Binder side chains on small nuclear ribonucleoprotein associated homolog 13

The target is small nuclear ribonucleoprotein associated homolog 13, an RNA-binding protein of the splicing machinery.
Target sequence: MADDGVNPKAFPLADTNLSQKLMDLVQQAMNYKQLKKGANEATKTLNRGISEIIVMAADAEPLEILLHLPLLCEDKNVPYVFVRSKAALGRACGVTRPVIAASITQNEGSQLKSQIQKIKEDVEKLLI

The binder is an 85-residue minibinder.
Starting binder sequence: SKEQLKLALELIEYFRKKIEKIEKKYEVNAEYAREYIENALINAYKKGEDLLEAKKVKEEILARVEKRAKRKYKRRLKKKGKKNN

In silico complex, binder last:
Amino acid sequence: MADDGVNPKAFPLADTNLSQKLMDLVQQAMNYKQLKKGANEATKTLNRGISEIIVMAADAEPLEILLHLPLLCEDKNVPYVFVRSKAALGRACGVTRPVIAASITQNEGSQLKSQIQKIKEDVEKLLI
Amino acid sequence: SKEQLKLALELIEYFRKKIEKIEKKYEVNAEYAREYIENALINAYKKGEDLLEAKKVKEEILARVEKRAKRKYKRRLKKKGKKNN
């Protein structure tokens, strides 16, 4: 669903239900040390091939600082999605500052593998 | 205005046709992208936003949709080739 309060370049945008699932997964990834915060750290995980999902905030200012990430994700075949609020993403990451991008990373032995896979499938449907 | 409504409807049809061509060419379903683009154009019209700028943004989104559709199509062709070996 396109949202008229959101930068139109922030595509795909998670709906409310998927956004909650993403925030829960980000919190768990932080707890399991499977989370990198920040656009630069997300870029590094993509280049290293250890990213499972890239989550970005549609209200980043300027949004252009994030716009290489969708292209890099397509090149690396990594699911990516925007959520509405950098404040909400920051809280899910366990910090009091806004976070504009986060990378959920691979970890051998992780208890999160099935939840990550289910959410990857939900995110991939948002484009095709 | 009536002129802006006409432009919005023309843009919706323009993108609908392009998406249909992508779906046919690469044998994919792009329903989410179709709904997103159409709703975004309707919302841009309702807010009085620049519809030609909205078109440019949606062209960029459509290019990403087509790139992924092509990749999925190539993957299916490689899978068929493996089964035929």
């Amino acid at each position: 669903m396109a949202d008229d309060g959101v930068n139109p370049k922030a595509f795909p945008l998670a709906d409310t239900n998927l956004s909650q699932k993403l925030m829960d997964l980000v919190q768990q990834a932080m707890n399991y040390k499977q989370l990198k915060k920040g656009a630069n750290e997300a870029t590094k995980t993509l280049n290293r091939g250890i990213s499972e999902i890239i989550v970005m905030a549609a209200d980043a200012e300027p949004l252009e600082i994030l716009l290489h990430l969708p292209l890099l994700c397509e090149d690396k075949n990594v699911p990516y999605v925007f959520v509405r609020s950098k404040a909400a993403l920051g809280r899910a990451c366990g910090v009091t500052r806004p976070v504009i991008a986060a990378s959920i990373t691979q970890n051998e032995g992780s208890q999160l593998k099935s939840q990550i896979q289910k959410i990857k499938e939900d995110v991939e449907k948002l484009l095709i | 205005s009536k002129e802006q409504l006409k432009l919005a409807l023309e843009l919706i049809e323009y993108f609908r046709k392009k998406i249909e061509k992508i779906e046919k060419k690469y044998e994919v379903n792009a329903e989410y992208a179709r709904e997103y683009i159409e709703n975004a154009l309707i919302n841009a019209y309702k807010k009085g936003e620049d519809l030609l700028e909205a078109k440019k943004v949606k062209e960029e989104i459509l290019a990403r949709v087509e790139k992924r559709a092509k990749r999925k199509y190539k993957r299916r062709l490689k899978k068929k080739g493996k089964k035929n070996n």

Every complex and every binding outcome below is computed from a model, not measured at the bench.

The site on the target combines three surfaces. The first is the N-terminal loop, where Asp4, Pro8, Lys9, Phe11 and Leu13 meet the starting binder. The second is the stretch around Pro70, Leu71, Glu74 and Asp75, with Tyr80 nearby. The third is the C-terminal end, with Leu126, Leu127 and Ile128. The site is thus part greasy and part acidic. The binder covers it mainly with helices 2 and 3. From helix 2, Tyr32 and Tyr36 rest on the target's Phe11. From helix 3, Ile61 and Arg64 also reach Phe11, while Lys67, Arg68 and Arg71 pair with the acidic Asp75 and Glu74.

Each trial changes one binder residue in the parent, the best design so far. A mutation is carried forward only if the prediction improves.

1. Trial 1 is Ala40 to Met, on helix 2 of the binder. The prediction attached to this mutation is that it seems not to matter for binding, so the parent stays as it was. Ala40 has no steady contact with the target, and the model cannot place Met40 with confidence. With no clear contact lost or gained, a neutral result is unsurprising.

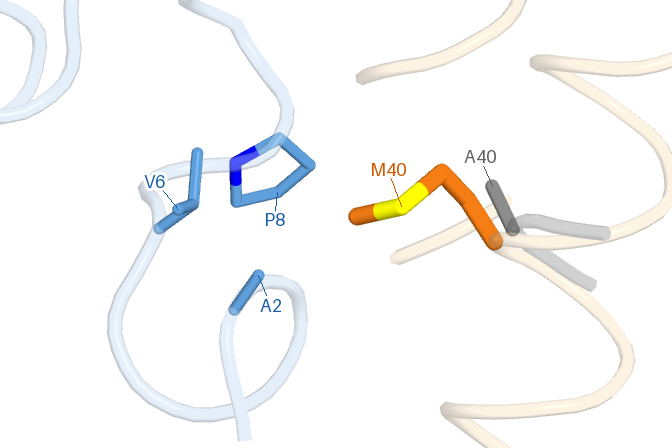
Ala40 to Met, with the old side chain in gray, the new one in orange and the target's Ala2, Val6 and Pro8 in blue. Each close-up shows one of several predicted models, with close polar atoms joined by dashes; only those that persist from model to model count as bonds in the text.

2. Trial 2 is Tyr32 to Trp, also on helix 2. When Trp32 is introduced, the complex with the target is predicted to be weaker, and the parent is kept. Tyr32 packs against the target's Phe11 and Leu126 and hydrogen-bonds to the backbone of Leu13. The position of Trp32 is uncertain in the model. A likely reason is that the bulkier ring does not fit this spot as well as tyrosine does.

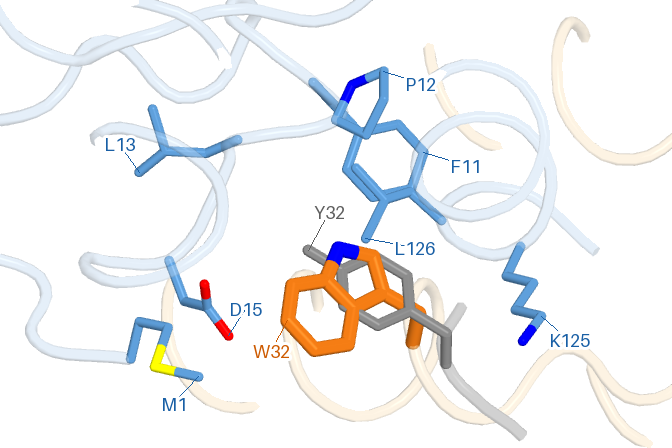
Tyr32 to Trp, beside the target's Phe11, Pro12, Leu13 and Leu126.

3. Trial 3 is Lys47 to Pro, further along helix 2. The model suggests that the mutation leaves affinity for the target about where it was, and the parent does not change. Lys47 lies against the target's Asp4, whereas Pro47 has no reliable placement. Proline carries no charge to offer Asp4, so the lysine contact probably contributes little in this parent.

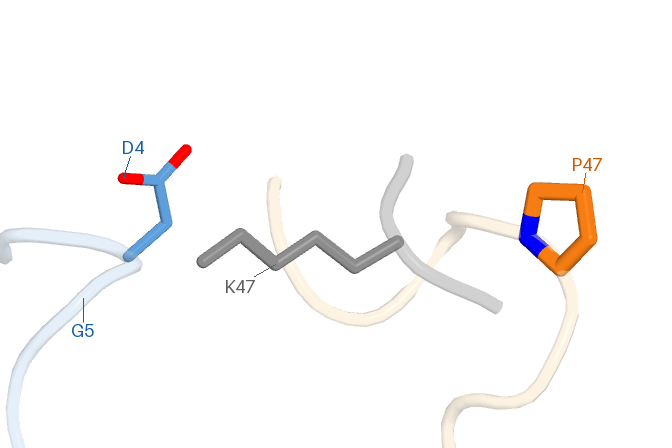
Lys47 to Pro, laid onto the earlier design's pose, near the target's Asp4 and Gly5.

4. Trial 4 is Arg64 to Lys, on helix 3. The prediction for this mutation is that it seems to hurt binding, and the parent stays. Arg64 packs on the target's Phe11, Pro70 and Leu71, and hydrogen-bonds to both the backbone of Phe11 and Tyr80. Lys64 cannot be placed confidently. Since lysine keeps the positive charge, charge alone is probably not enough here; arginine's larger, flatter end group can make more contacts at once.

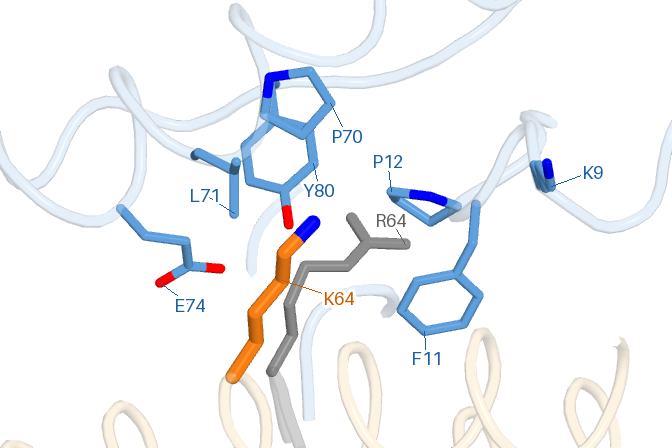
Arg64 to Lys, among the target's Phe11, Pro70, Leu71, Glu74 and Tyr80.

5. Trial 5 is Tyr36 to Trp, on helix 2. When Trp36 is introduced, the complex is predicted to be tighter, and the mutation is carried into the new parent. Tyr36 packs on the target's Phe11 and hydrogen-bonds to the backbone of Pro8. Trp36 keeps both interactions and adds packing on Ala2, Pro8, Ala10 and Leu13. Elsewhere, Arg64 gains contact with Glu74 and Val57 loses Pro8. The wider nonpolar contact of the larger ring is the likely source of the gain.

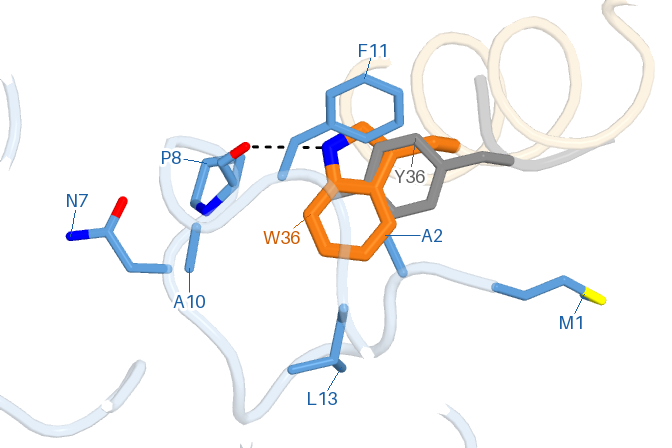
Tyr36 to Trp, facing the target's Ala2, Pro8, Ala10, Phe11 and Leu13.

6. Trial 6 is Ala40 to Phe, now in the parent with Trp36. The model suggests that this mutation leaves affinity lower than before, so it is dropped. Ala40 only grazes the target's Pro8, while Phe40 packs firmly on it, and Val57 regains Pro8 as well. In exchange, Arg64 loses its packing on Glu74 and its hydrogen bond to Tyr80. The bulk of Phe40 may cost more at Arg64 than it earns at Pro8.

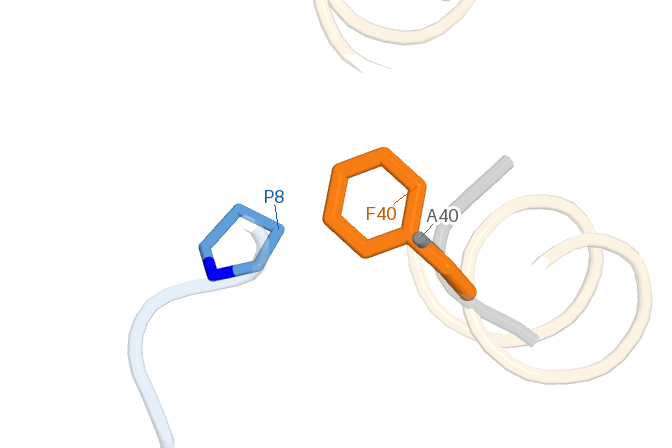
Ala40 to Phe, next to the target's Pro8.

7. Trial 7 is Asn39 to Gln, on helix 2. The prediction attached to it is that it seems to help binding, and Gln39 joins Trp36 in the new parent. Asn39 makes only a slight contact with the target's Met1, whereas Gln39 packs on Ala2. The two side chains end in the same amide group, so the extra length of glutamine is the probable advantage.

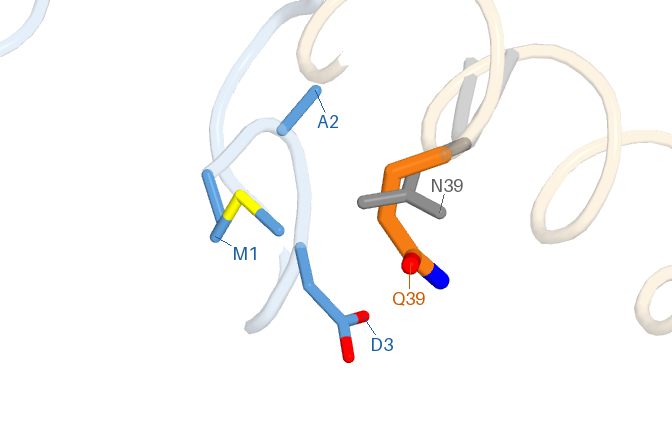
Asn39 to Gln, near the target's Met1, Ala2 and Asp3.

8. Trial 8 is Glu60 to Lys, on helix 3. When Lys60 is introduced, the complex is predicted to be far weaker, and the parent is retained. Glu60 lightly touches the target's Lys9, and the model gives no dependable position for Lys60. The mutation swaps a negative charge for a positive one close to a positive target residue, so repulsion is a reasonable explanation.

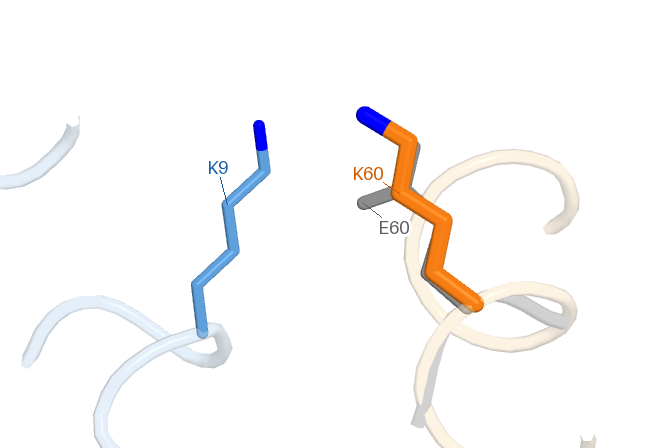
Glu60 to Lys, laid onto the earlier design's pose, near the target's Lys9.

9. Trial 9 is Gln39 to Lys, which revisits position 39. The model suggests that affinity stays about where it was, and Gln39 remains in the parent. Lys39 still packs on the target's Ala2, though Trp36 gives up its contact with Met1. Both side chains are long enough to reach Ala2, which may matter more than the group at the tip.

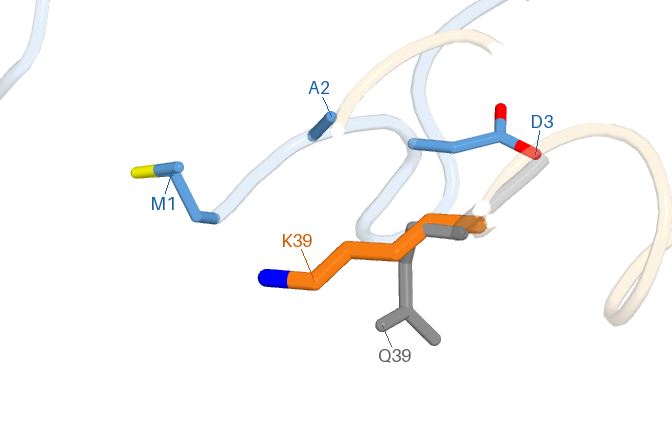
Gln39 to Lys, beside the target's Met1, Ala2 and Asp3.

10. Trial 10 is Arg76 to Met, near the end of helix 3. The prediction is that this mutation seems not to matter for binding, and the parent is unchanged. Neither Arg76 nor Met76 holds a steady contact with the target. The likely reason is simply that this side chain lies outside the interface.

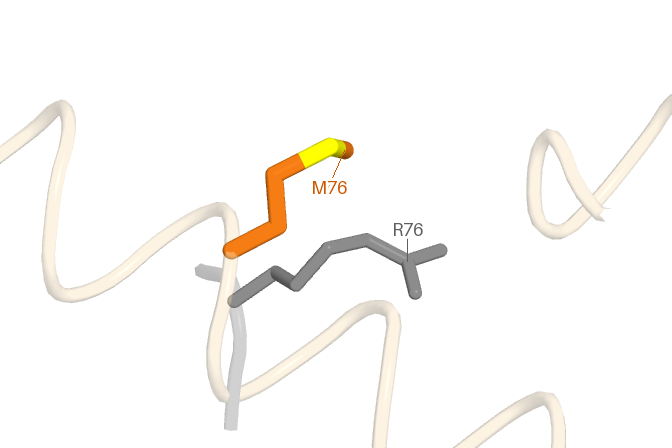
Arg76 to Met, with no target residue close enough to be drawn.

11. Trial 11 is Lys58 to Met, at the start of helix 3. When Met58 is introduced, the complex is predicted to be much tighter, and the mutation enters the new parent alongside Trp36 and Gln39. Yet Lys58 and Met58 alike only brush the target's Pro8. Elsewhere, Arg68 gains a salt bridge with Glu124, while Arg64 loses its hydrogen bond to the backbone of Phe11. These contacts do not clearly account for so large a gain.

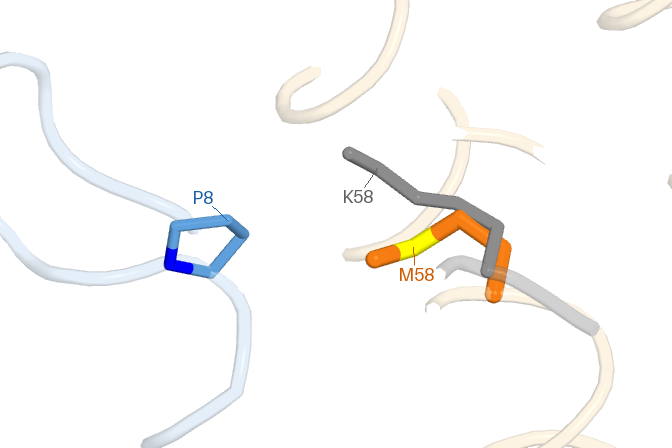
Lys58 to Met, near the target's Pro8.

12. Trial 12 is Trp36 to Phe, a second look at position 36. The model suggests that affinity is about the same as before, and Trp36 stays in the parent. Phe36 keeps the packing on the target's Met1, Ala2, Pro8, Ala10 and Phe11, but gives up Leu13 and the hydrogen bond to the backbone of Pro8. Nearby, Gln39 gains Met1, and Asn43 trades its hydrogen bond to the backbone of Ala2 for packing on Asp4. The aromatic contact that survives is probably what preserves the prediction.

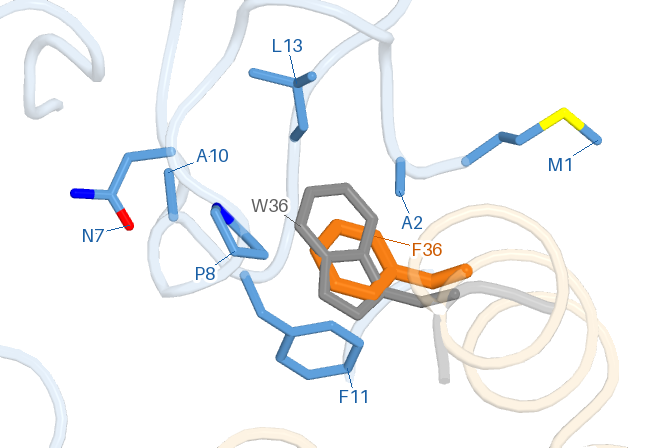
Trp36 to Phe, facing the target's Met1, Ala2, Pro8, Phe11 and Leu13.

13. Trial 13 is Trp36 to Met, at the same position. The prediction is that this mutation seems to hurt binding badly, and the parent keeps Trp36. Met36 packs only on the target's Phe11, losing the rest of the packing and the hydrogen bond to the backbone of Pro8. Asn43 also loses the backbone of Ala2. New hydrogen bonds from Arg64 to the backbone of Phe11 and from Arg75 to Asn77 do not make up for this. Methionine is nonpolar but has no ring, so it probably covers this surface poorly.

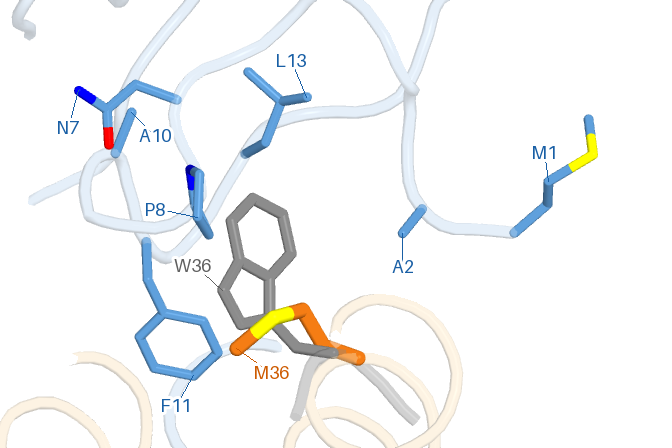
Trp36 to Met, facing the target's Met1, Ala2, Pro8, Phe11 and Leu13.

14. Trial 14 is Arg71 to Lys, on helix 3. When Lys71 is introduced, the complex is predicted to be no different, and the parent is kept. Arg71 forms a salt bridge with the target's Glu74, hydrogen-bonds to that residue's backbone and to Asn77, and packs on Asn77. Lys71 loses only the packing, while Asn43 gains contact with Asp4. The positive charge is retained, which probably explains why the exchange is tolerated.

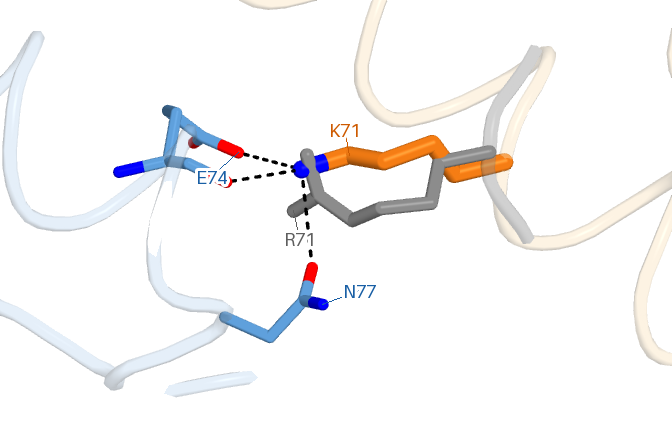
Arg71 to Lys, beside the target's Glu74 and Asn77.

15. Trial 15 is Arg64 to Ser, back on helix 3. The model suggests that affinity is lower than before, so Arg64 stays. In this parent Arg64 packs on the target's Pro70 and Leu71 and hydrogen-bonds to Tyr80. Ser64 makes only slight contact with Glu74 and Tyr80, and Arg68 loses its salt bridge with Glu124. Serine is probably too short to fill the space arginine leaves.

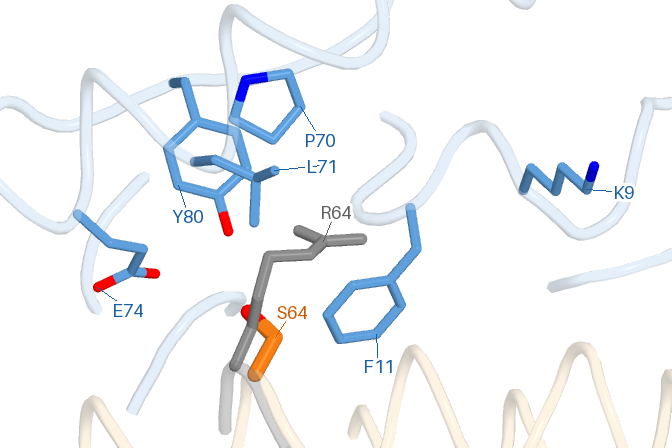
Arg64 to Ser, among the target's Pro70, Leu71, Glu74 and Tyr80.

16. Trial 16 is Arg68 to Tyr, one helical turn further on. The prediction is that this mutation seems to hurt binding severely, and the parent is unchanged. Arg68 packs on the target's Glu74 and Leu127 and forms salt bridges with Glu74 and Glu124. Tyr68 keeps the packing and adds Ile128, but both salt bridges go. Around it, Gln39 gains Met1, Lys67 gains Glu74, and Arg64 swaps packing on Leu71 for a hydrogen bond to the backbone of Phe11. Losing a positive charge between two acidic residues is the likeliest cause.

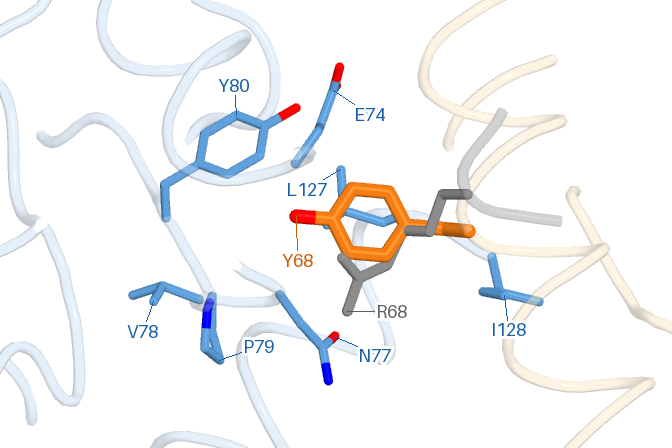
Arg68 to Tyr, near the target's Glu74, Tyr80, Leu127 and Ile128.

17. Trial 17 is Arg64 to Val. When Val64 is introduced, the complex is predicted to be weaker, and the parent stands. Val64 packs on the target's Glu74 but loses Pro70, Leu71 and the hydrogen bond to Tyr80. Valine is shorter than arginine and has no polar group to offer Tyr80, which probably explains the loss.

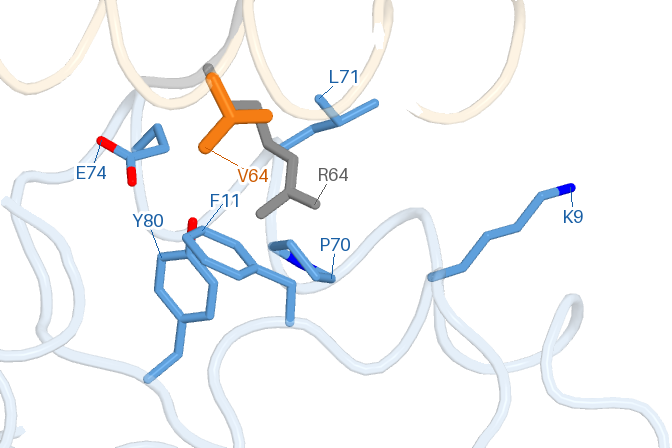
Arg64 to Val, among the target's Pro70, Leu71, Glu74 and Tyr80.

The best design overall is therefore the parent from trial 11, which carries Tyr36 to Trp, Asn39 to Gln and Lys58 to Met. It is predicted to bind far more tightly than the starting design.
Final binder sequence: SKEQLKLALELIEYFRKKIEKIEKKYEVNAEYAREWIEQALINAYKKGEDLLEAKKVMEEILARVEKRAKRKYKRRLKKKGKKNN

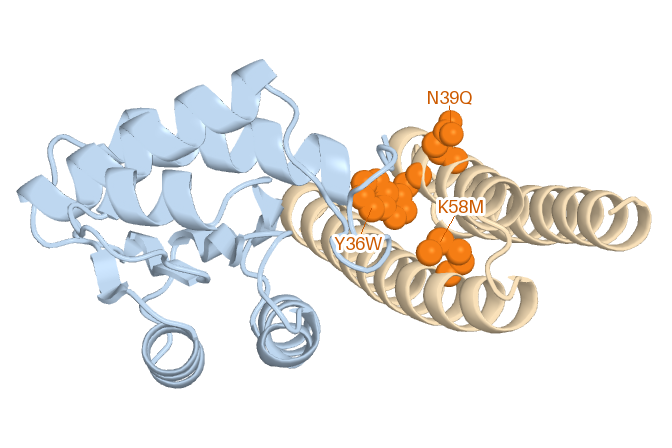
The whole final complex, with the target in pale blue, the binder in pale orange and the side chains that differ from the start as orange spheres.

What does this target want from a binder? Against its N-terminal loop, the predictions favor a broad aromatic side chain at binder position 36. Trp improves on Tyr, Phe does about as well as Trp, and Met is much worse. Position 32 favors Tyr over the larger Trp. Position 39 favors a side chain long enough to reach Ala2, and Gln and Lys serve about equally.

Against the acidic and mixed surface, position 64 favors Arg specifically, since Lys, Ser and Val are all predicted to weaken binding. Position 68 favors a positive charge facing Glu74 and Glu124; Tyr packs there but cannot replace it. Position 71 also pairs with Glu74, and either Arg or Lys appears to suffice.

Some things are best avoided. A positive charge at position 60, near the target's Lys9, is predicted to be very costly. At position 40, Phe is unfavorable, though Met was neutral in the starting design. Met is strongly favored over Lys at position 58, but the reason remains open, so that preference should not be stretched into a general rule. Positions 47 and 76 tolerated the single change tried at each, which makes them less promising places to look for affinity.